# Antibody Variants Against Gp29 Protein

The target was Gp29 protein: MFRVDFIDIGASNKNFSKYIKEINHENLYHAVKPYLQSRNIWFTCRDGEGVVFAGFQTVGKFKVIIEI

The starting antibody Fv, numbered sequentially along each chain, was: VH: QVQLVQSGAEVKKPGASVKVSCKASGYTFKLQMINWVRQATGQGLEWMGWILTGPDHLGYAQKFQGRVTMTRNTSISTAYMELSSLRSEDTAVYYCARLDPGVSEESLGYWGQGTTVTVSS VL: QSVLTQPPSVSAAPGQKVTISCSGSSSNIGAQVVSWYQQLPGTAPKLLIYDDDDRPSGIPDRFSGSKSGTSATLGITGLQTGDEADYYCGTRDKNNPVAFVFGGGTKLTVL

The two are predicted to dock like this:
Amino acid sequence: MFRVDFIDIGASNKNFSKYIKEINHENLYHAVKPYLQSRNIWFTCRDGEGVVFAGFQTVGKFKVIIEI
Amino acid sequence: QVQLVQSGAEVKKPGASVKVSCKASGYTFKLQMINWVRQATGQGLEWMGWILTGPDHLGYAQKFQGRVTMTRNTSISTAYMELSSLRSEDTAVYYCARLDPGVSEESLGYWGQGTTVTVSS
Amino acid sequence: QSVLTQPPSVSAAPGQKVTISCSGSSSNIGAQVVSWYQQLPGTAPKLLIYDDDDRPSGIPDRFSGSKSGTSATLGITGLQTGDEADYYCGTRDKNNPVAFVFGGGTKLTVL
């Protein structure tokens, strides 16, 4: 179980945290989808630092905190 | 307005490397996705990969894995694409491209002028 | 060879109409929006159509896009000699959203 802090998500720059069992597309998608209108949402993560994309556009960031 | 300006033409021998630059102006470079696209003479467009210009996130097309390296220097708003172990079939025009935020997040609205790379023995 | 199939060439006389097809699959054209690019001789590509059927500012309405199933179509009416160019479709695949793909390209000759 990971704590994930989402930063500046979508047009409203929403900040929130979620507890996620596994860091993968499906779980990240379900966490951010309520705040995004775009159809093609995808993610990268490097050294616990993540970016949220909609197509070619960045639409937020996330940080993977300590596993609990 | 938004402008992507690339480095000049290069002539290389097989086995060498080439590094093409793409300087962005007219907008904030940070957190922008720069895409690299090439076009061999008389051939179609081939997407090579992408790099963010702020955090060091990137992705390469499968075909170029192991030969391509993309980097950036945020302080001068410049992205770089380096292709190693050059062969004659790498002779192409190399473009940088990005979205137009006033148009669509799903298309490449801004293109650099292209950089011709010739690989010959 | 591209996973998006376009005819290699099309031609028509000035004033006529042409269509350029782009055939893909359920995971790319069937699931993702299509964009079209015009490349005039010796120049960089230019965005012509986005989101299947929308035009950026400055693109005349004689250029149109449409999509049905897994195939996209660029339509050009009132052909002009200045329309002589290469045309590319582009899209993503829902199963590999990090990657973008172009069609093989279509050379339009205006005779």

Every structure and binding outcome here was computed, and none was measured.

## Trial 1: Light Val33Trp

Honestly, the light Val33Trp mutant looked like a wash in the prediction. In the starting design, our first reference, this CDR-L1 valine only grazed target Arg39. Tryptophan rested against that arginine, and heavy Glu106 gained a hydrogen bond to target Ser38. The added contacts brought no clear benefit, so valine stayed.

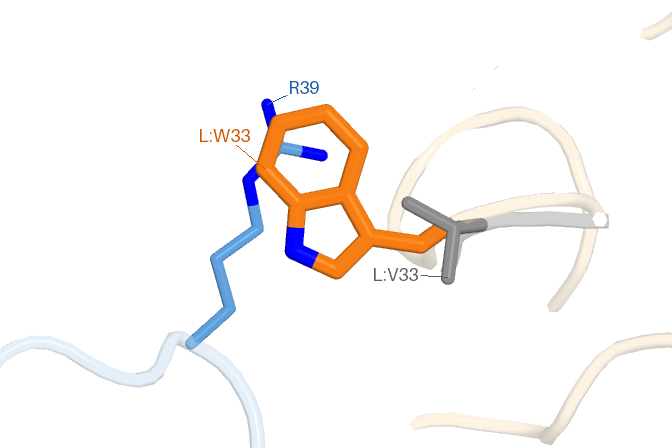
Light Val33Trp beside target Arg39, with the old side chain gray, the new one orange and the target blue. Dashes in these pictures mark polar contacts in a single prediction; some don't hold up in repeat predictions, and the text doesn't count them.

## Trial 2: Light Val33Ala

Put simply, light Val33Ala was predicted to leave the binder sticking just as before. Alanine brushed target Arg39 much as valine had, suggesting that valine's extra carbons contributed little. The reference stood.

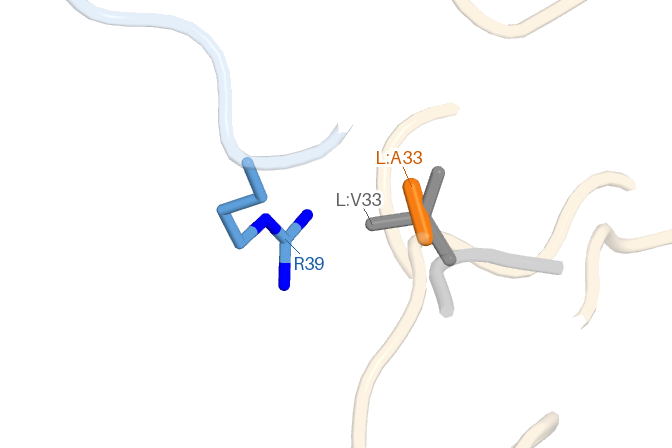
Light Val33Ala beside target Arg39.

## Trial 3: Heavy Met33Gln

Carrying heavy Met33Gln, the binder was expected to attach with about equal firmness. This CDR-H1 methionine lay against three target aromatics, Trp42, Phe53 and Phe56, whereas the more polar glutamine kept only Phe56. The lost packing was apparently dispensable, but the edit was not kept.

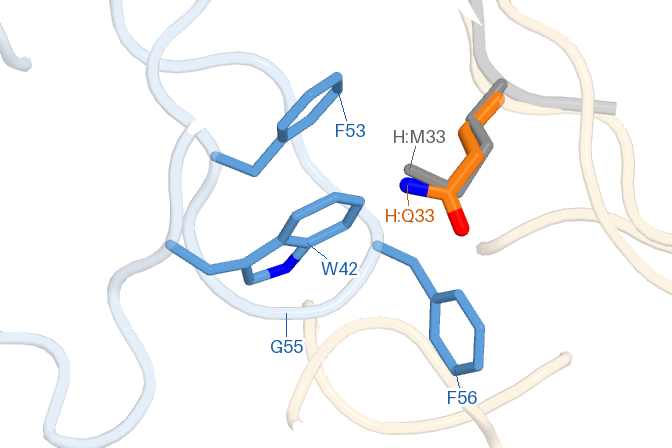
Heavy Met33Gln with target Trp42, Phe53, Gly55 and Phe56.

## Trial 4: Light Val33Tyr

The light Val33Tyr variant was predicted to engage the target more strongly than the reference did, and it became the new reference. Tyrosine turned valine's glancing touch on target Arg39 into packing, and heavy Glu106 gained a hydrogen bond to target Ser38.

Now, aromatic rings generally suit arginine's flat, charged end. But remember that tryptophan made the same contacts without a gain, so these alone did not explain tyrosine's advantage.

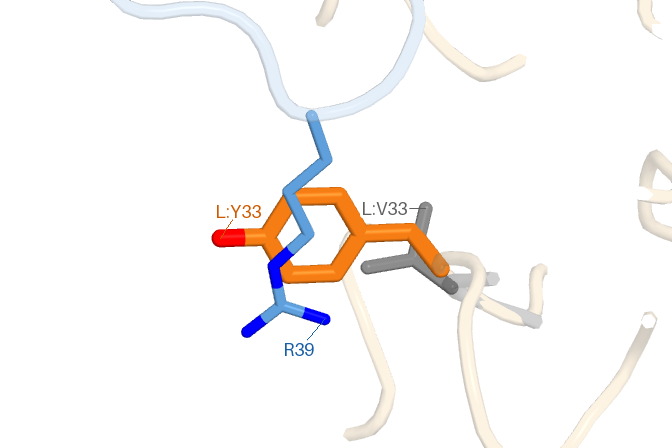
Light Val33Tyr beside target Arg39.

## Trial 5: Heavy Leu58Thr and Glu106Asp

With heavy Leu58Thr and Glu106Asp, predicted binding fell below that of the reference. In CDR-H2, position 58 lost its backbone hydrogen bond to target Arg46. In CDR-H3, the shorter aspartate gave up the bond to target Ser38 and merely skimmed Asn40, Gly55 and Phe56. Heavy Leu52 also parted from target Thr58, and heavy His57 from target Val51. Neither edit could be blamed alone, and both were dropped.

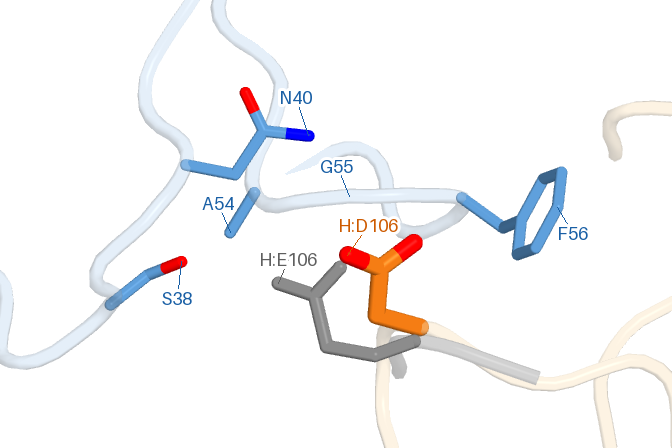
Heavy Glu106Asp with target Ser38, Asn40, Gly55 and Phe56.

## Trial 6: Heavy Lys30Leu

The computed outcome of heavy Lys30Leu was a less stable complex, so lysine stayed. Neither residue at this CDR-H1 position made lasting contact with the target. Elsewhere, heavy His57 stopped packing against target Arg46, hinting at an indirect effect, but the cause remained unclear.

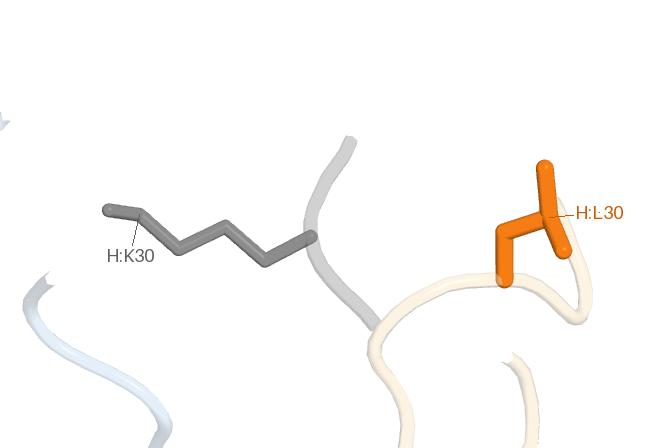
Heavy Lys30Leu, with the old binder laid onto the new pose and no target residue near enough to draw.

## Trial 7: Heavy Leu52Met

Honestly, the heavy Leu52Met mutant looked like a large step backward in the prediction. This CDR-H2 leucine sat against Val51, Phe53 and Thr58 on the target's strands. With methionine, the binder could not be placed reliably, so there were no new contacts to interpret. Perhaps the patch favored leucine's compact, branched shape over a flexible chain. Leucine remained.

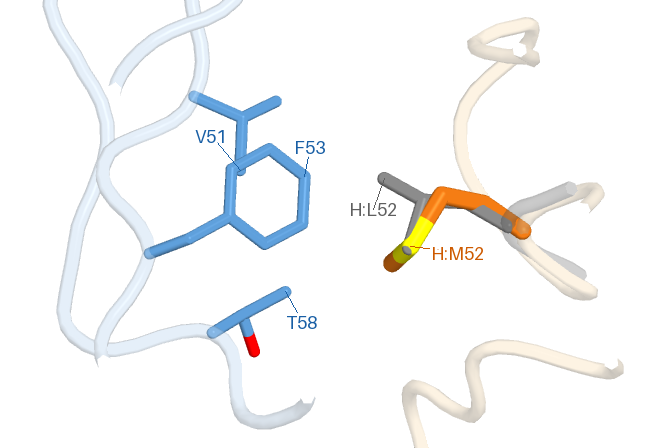
Heavy Leu52Met with target Val51, Phe53 and Thr58.

## Trial 8: Light Val98Gln

Put simply, light Val98Gln was predicted to make the binder stick far more tightly. It joined light Tyr33 in the reference. Both valine and glutamine at this CDR-L3 position leaned on target Trp42, so the contacts did not explain the gain. One possibility was that a longer side chain with a flat, polar amide better suited the ring and the surrounding water.

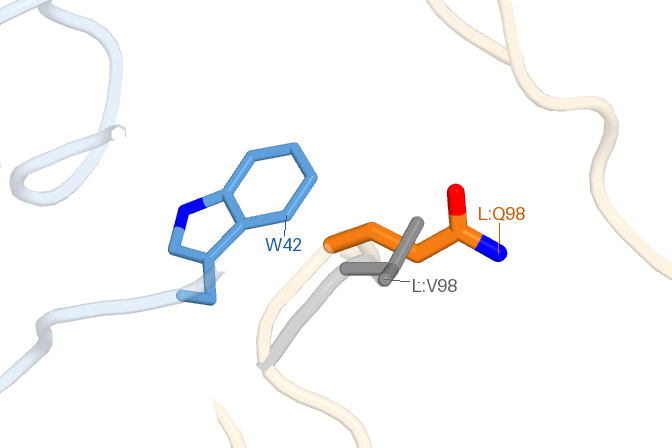
Light Val98Gln beside target Trp42.

## Trial 9: Light Tyr33Ala and Pro97Trp

Carrying light Tyr33Ala and Pro97Trp, the binder was expected to attach less firmly. Alanine lost tyrosine's packing against target Arg39, and heavy Glu106 lost its bond to target Ser38. In CDR-L3, tryptophan met target Trp42 as proline had. The cost could have come from removing the tyrosine ring, the proline's rigidity, or both. Neither edit was kept.

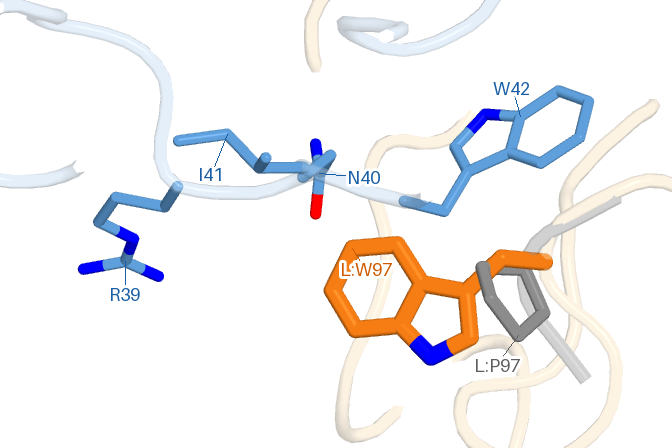
Light Pro97Trp with target Arg39, Asn40, Ile41 and Trp42.

## Trial 10: Heavy Leu52Tyr

The heavy Leu52Tyr variant was predicted to engage the target far less strongly than the reference did, and was set aside. Tyrosine still covered target Val51, Phe53 and Thr58, but the bond from heavy Glu106 to target Ser38 disappeared. The bulkier ring may have shifted how the binder sat, even while touching the same neighbors.

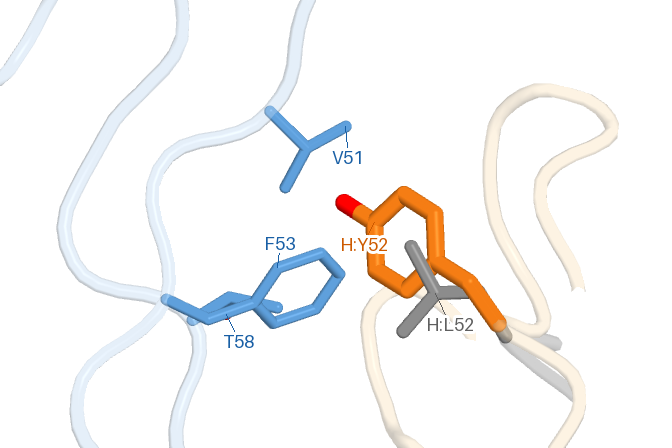
Heavy Leu52Tyr with target Val51, Phe53 and Thr58.

## Trial 11: Heavy Glu106Met

With heavy Glu106Met, the binder ranked below the reference in predicted binding. Methionine traded the hydrogen bond to target Ser38 for packing against Asn40, while light Gln32 gained a hydrogen bond to that same asparagine. These contacts apparently did not make up for the carboxylate, so glutamate stayed.

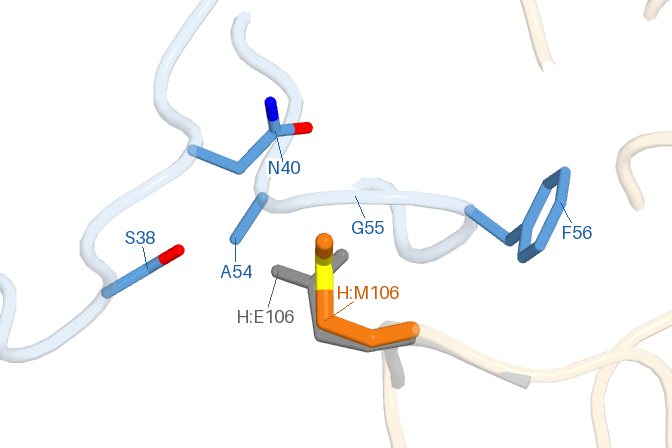
Heavy Glu106Met with target Ser38, Asn40 and Phe56.

## Trial 12: Heavy Leu31Ser and Leu52Asn

The computed outcome of heavy Leu31Ser with Leu52Asn was a destabilized complex. In CDR-H1, serine settled against target Thr58, where leucine had only brushed Thr58 and Lys61. Asparagine at position 52 hydrogen-bonded to Thr58 but gave up leucine's packing there and on Val51 and Phe53.

Heavy Pro55 and His57 picked up contacts with target Lys61 and Gly50, respectively, while heavy Glu106 lost its bond to target Ser38. Lost hydrophobic packing was a plausible cause, though the edits were not separated. Both were dropped.

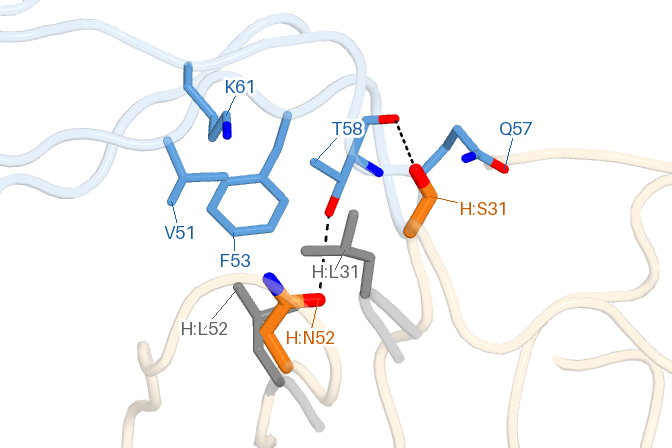
Heavy Leu52Asn and Leu31Ser with target Val51, Phe53, Thr58 and Lys61.

## Trial 13: Heavy Glu106Thr

Honestly, the heavy Glu106Thr mutant looked like a step backward in the model. Threonine, probably too short to reach target Ser38, lost that hydrogen bond and only grazed Phe56. Light Gln32 gained a hydrogen bond to the backbone of target Arg39, and light Arg92 met target Asn40, but the reference held.

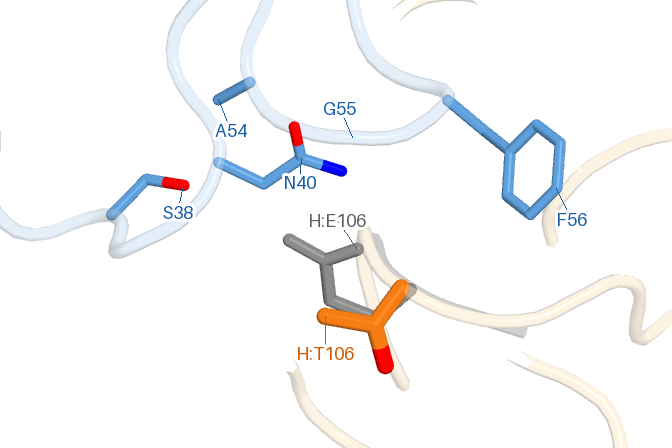
Heavy Glu106Thr with target Ser38, Asn40 and Phe56.

## Trial 14: Heavy Leu31Ile and Leu52Asp

Carrying heavy Leu31Ile and Leu52Asp, the binder was expected to attach far less firmly. Isoleucine lost even the faint contacts with target Thr58 and Lys61. Aspartate exchanged leucine's packing for a hydrogen bond to Thr58, and heavy His57 came away from target Cys45. Placing a charge beside hydrophobic Val51 and Phe53 was probably costly, although isoleucine may have contributed. Neither edit went forward.

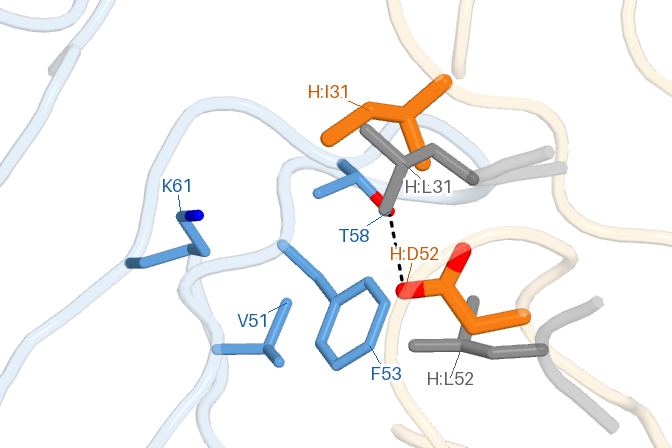
Heavy Leu52Asp and Leu31Ile with target Val51, Phe53, Thr58 and Lys61.

## Trial 15: Light Arg92Lys and Pro97Gln

The light Arg92Lys and Pro97Gln variant was predicted to engage the target far less strongly than the reference did, and was discarded. In CDR-L3, lysine kept arginine's packing against target Gly55 and Phe56. Glutamine kept proline's contact with target Trp42, and both it and heavy Glu106 added packing and hydrogen bonds to target Asn40. So the contacts did not explain the loss. Removing proline may have loosened the loop.

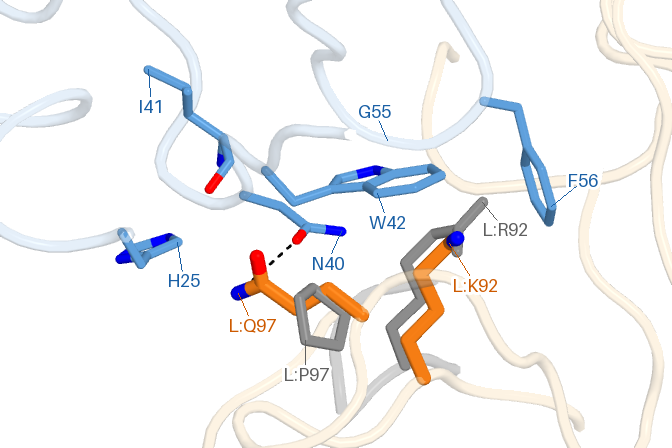
Light Arg92Lys and Pro97Gln with target Asn40, Trp42, Gly55 and Phe56.

## Trial 16: Heavy Glu106Asp and Light Arg92Phe

With heavy Glu106Asp and light Arg92Phe, predicted binding rose above that of the reference, and both edits were kept. Phenylalanine preserved the packing against target Gly55 and Phe56 and extended it to Asn40, which also gained a backbone hydrogen bond with light Pro97. Aspartate again gave up target Ser38 for glancing contacts with Asn40, Gly55 and Phe56.

An aromatic ring plausibly suited the surface around Phe56. But neither edit was tried alone, so the credit belonged to the pair.

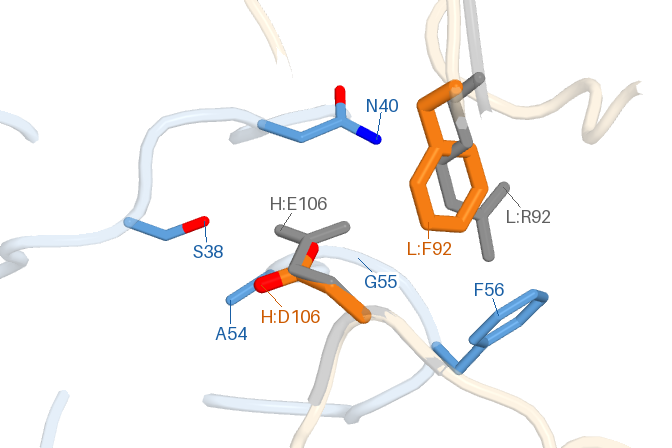
Light Arg92Phe and heavy Glu106Asp with target Ser38, Asn40, Gly55 and Phe56.

## What the Predictions Favored

The best design carried heavy Glu106Asp and light Val33Tyr, Arg92Phe and Val98Gln. It had a confidently modelled interface and was predicted to bind far better than the start.

Its sequence was: VH: QVQLVQSGAEVKKPGASVKVSCKASGYTFKLQMINWVRQATGQGLEWMGWILTGPDHLGYAQKFQGRVTMTRNTSISTAYMELSSLRSEDTAVYYCARLDPGVSEDSLGYWGQGTTVTVSS VL: QSVLTQPPSVSAAPGQKVTISCSGSSSNIGAQYVSWYQQLPGTAPKLLIYDDDDRPSGIPDRFSGSKSGTSATLGITGLQTGDEADYYCGTFDKNNPQAFVFGGGTKLTVL

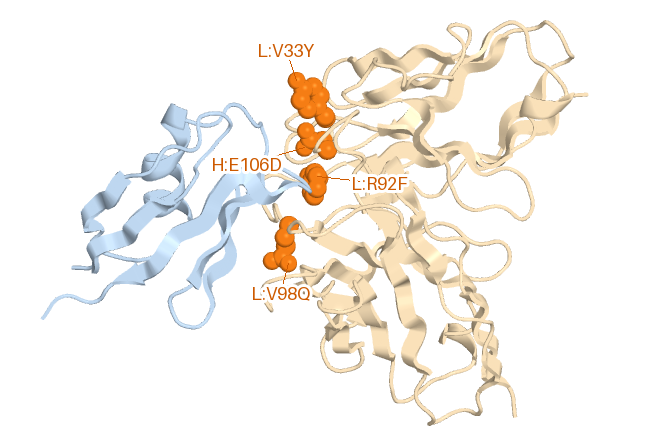
The whole final complex, with the target pale blue, the binder pale orange and side chains that differ from the start as orange spheres.

So what did this target want? The predictions favored largely hydrophobic cover for its Trp42, Phe53 and Phe56, supplied by heavy Met33, Trp50, Leu99 and Leu108 and light Phe92, Pro97 and Phe100. They preferred leucine at heavy 52 against target Val51, Phe53 and Thr58, tyrosine at light 33 against target Arg39, and glutamine at light 98 against target Trp42.

Polar contacts, from positions never edited, completed the interface. Heavy Asp56 formed a salt bridge with target Arg46, heavy His57 hydrogen-bonded to target Thr44, and heavy Glu105 bonded to target Ser38 and the Phe56 backbone. At heavy 106, the predictions favored an acid: glutamate over methionine or threonine, or aspartate when paired with light Phe92.

Above all, they argued against replacing heavy Leu52, since flexible, aromatic, polar and charged substitutes all appeared in poorer variants. They also disfavored leucine at heavy 30 and, on the evidence of paired edits only, replacing light Pro97. Extra contacts alone were no reliable sign of tighter predicted binding.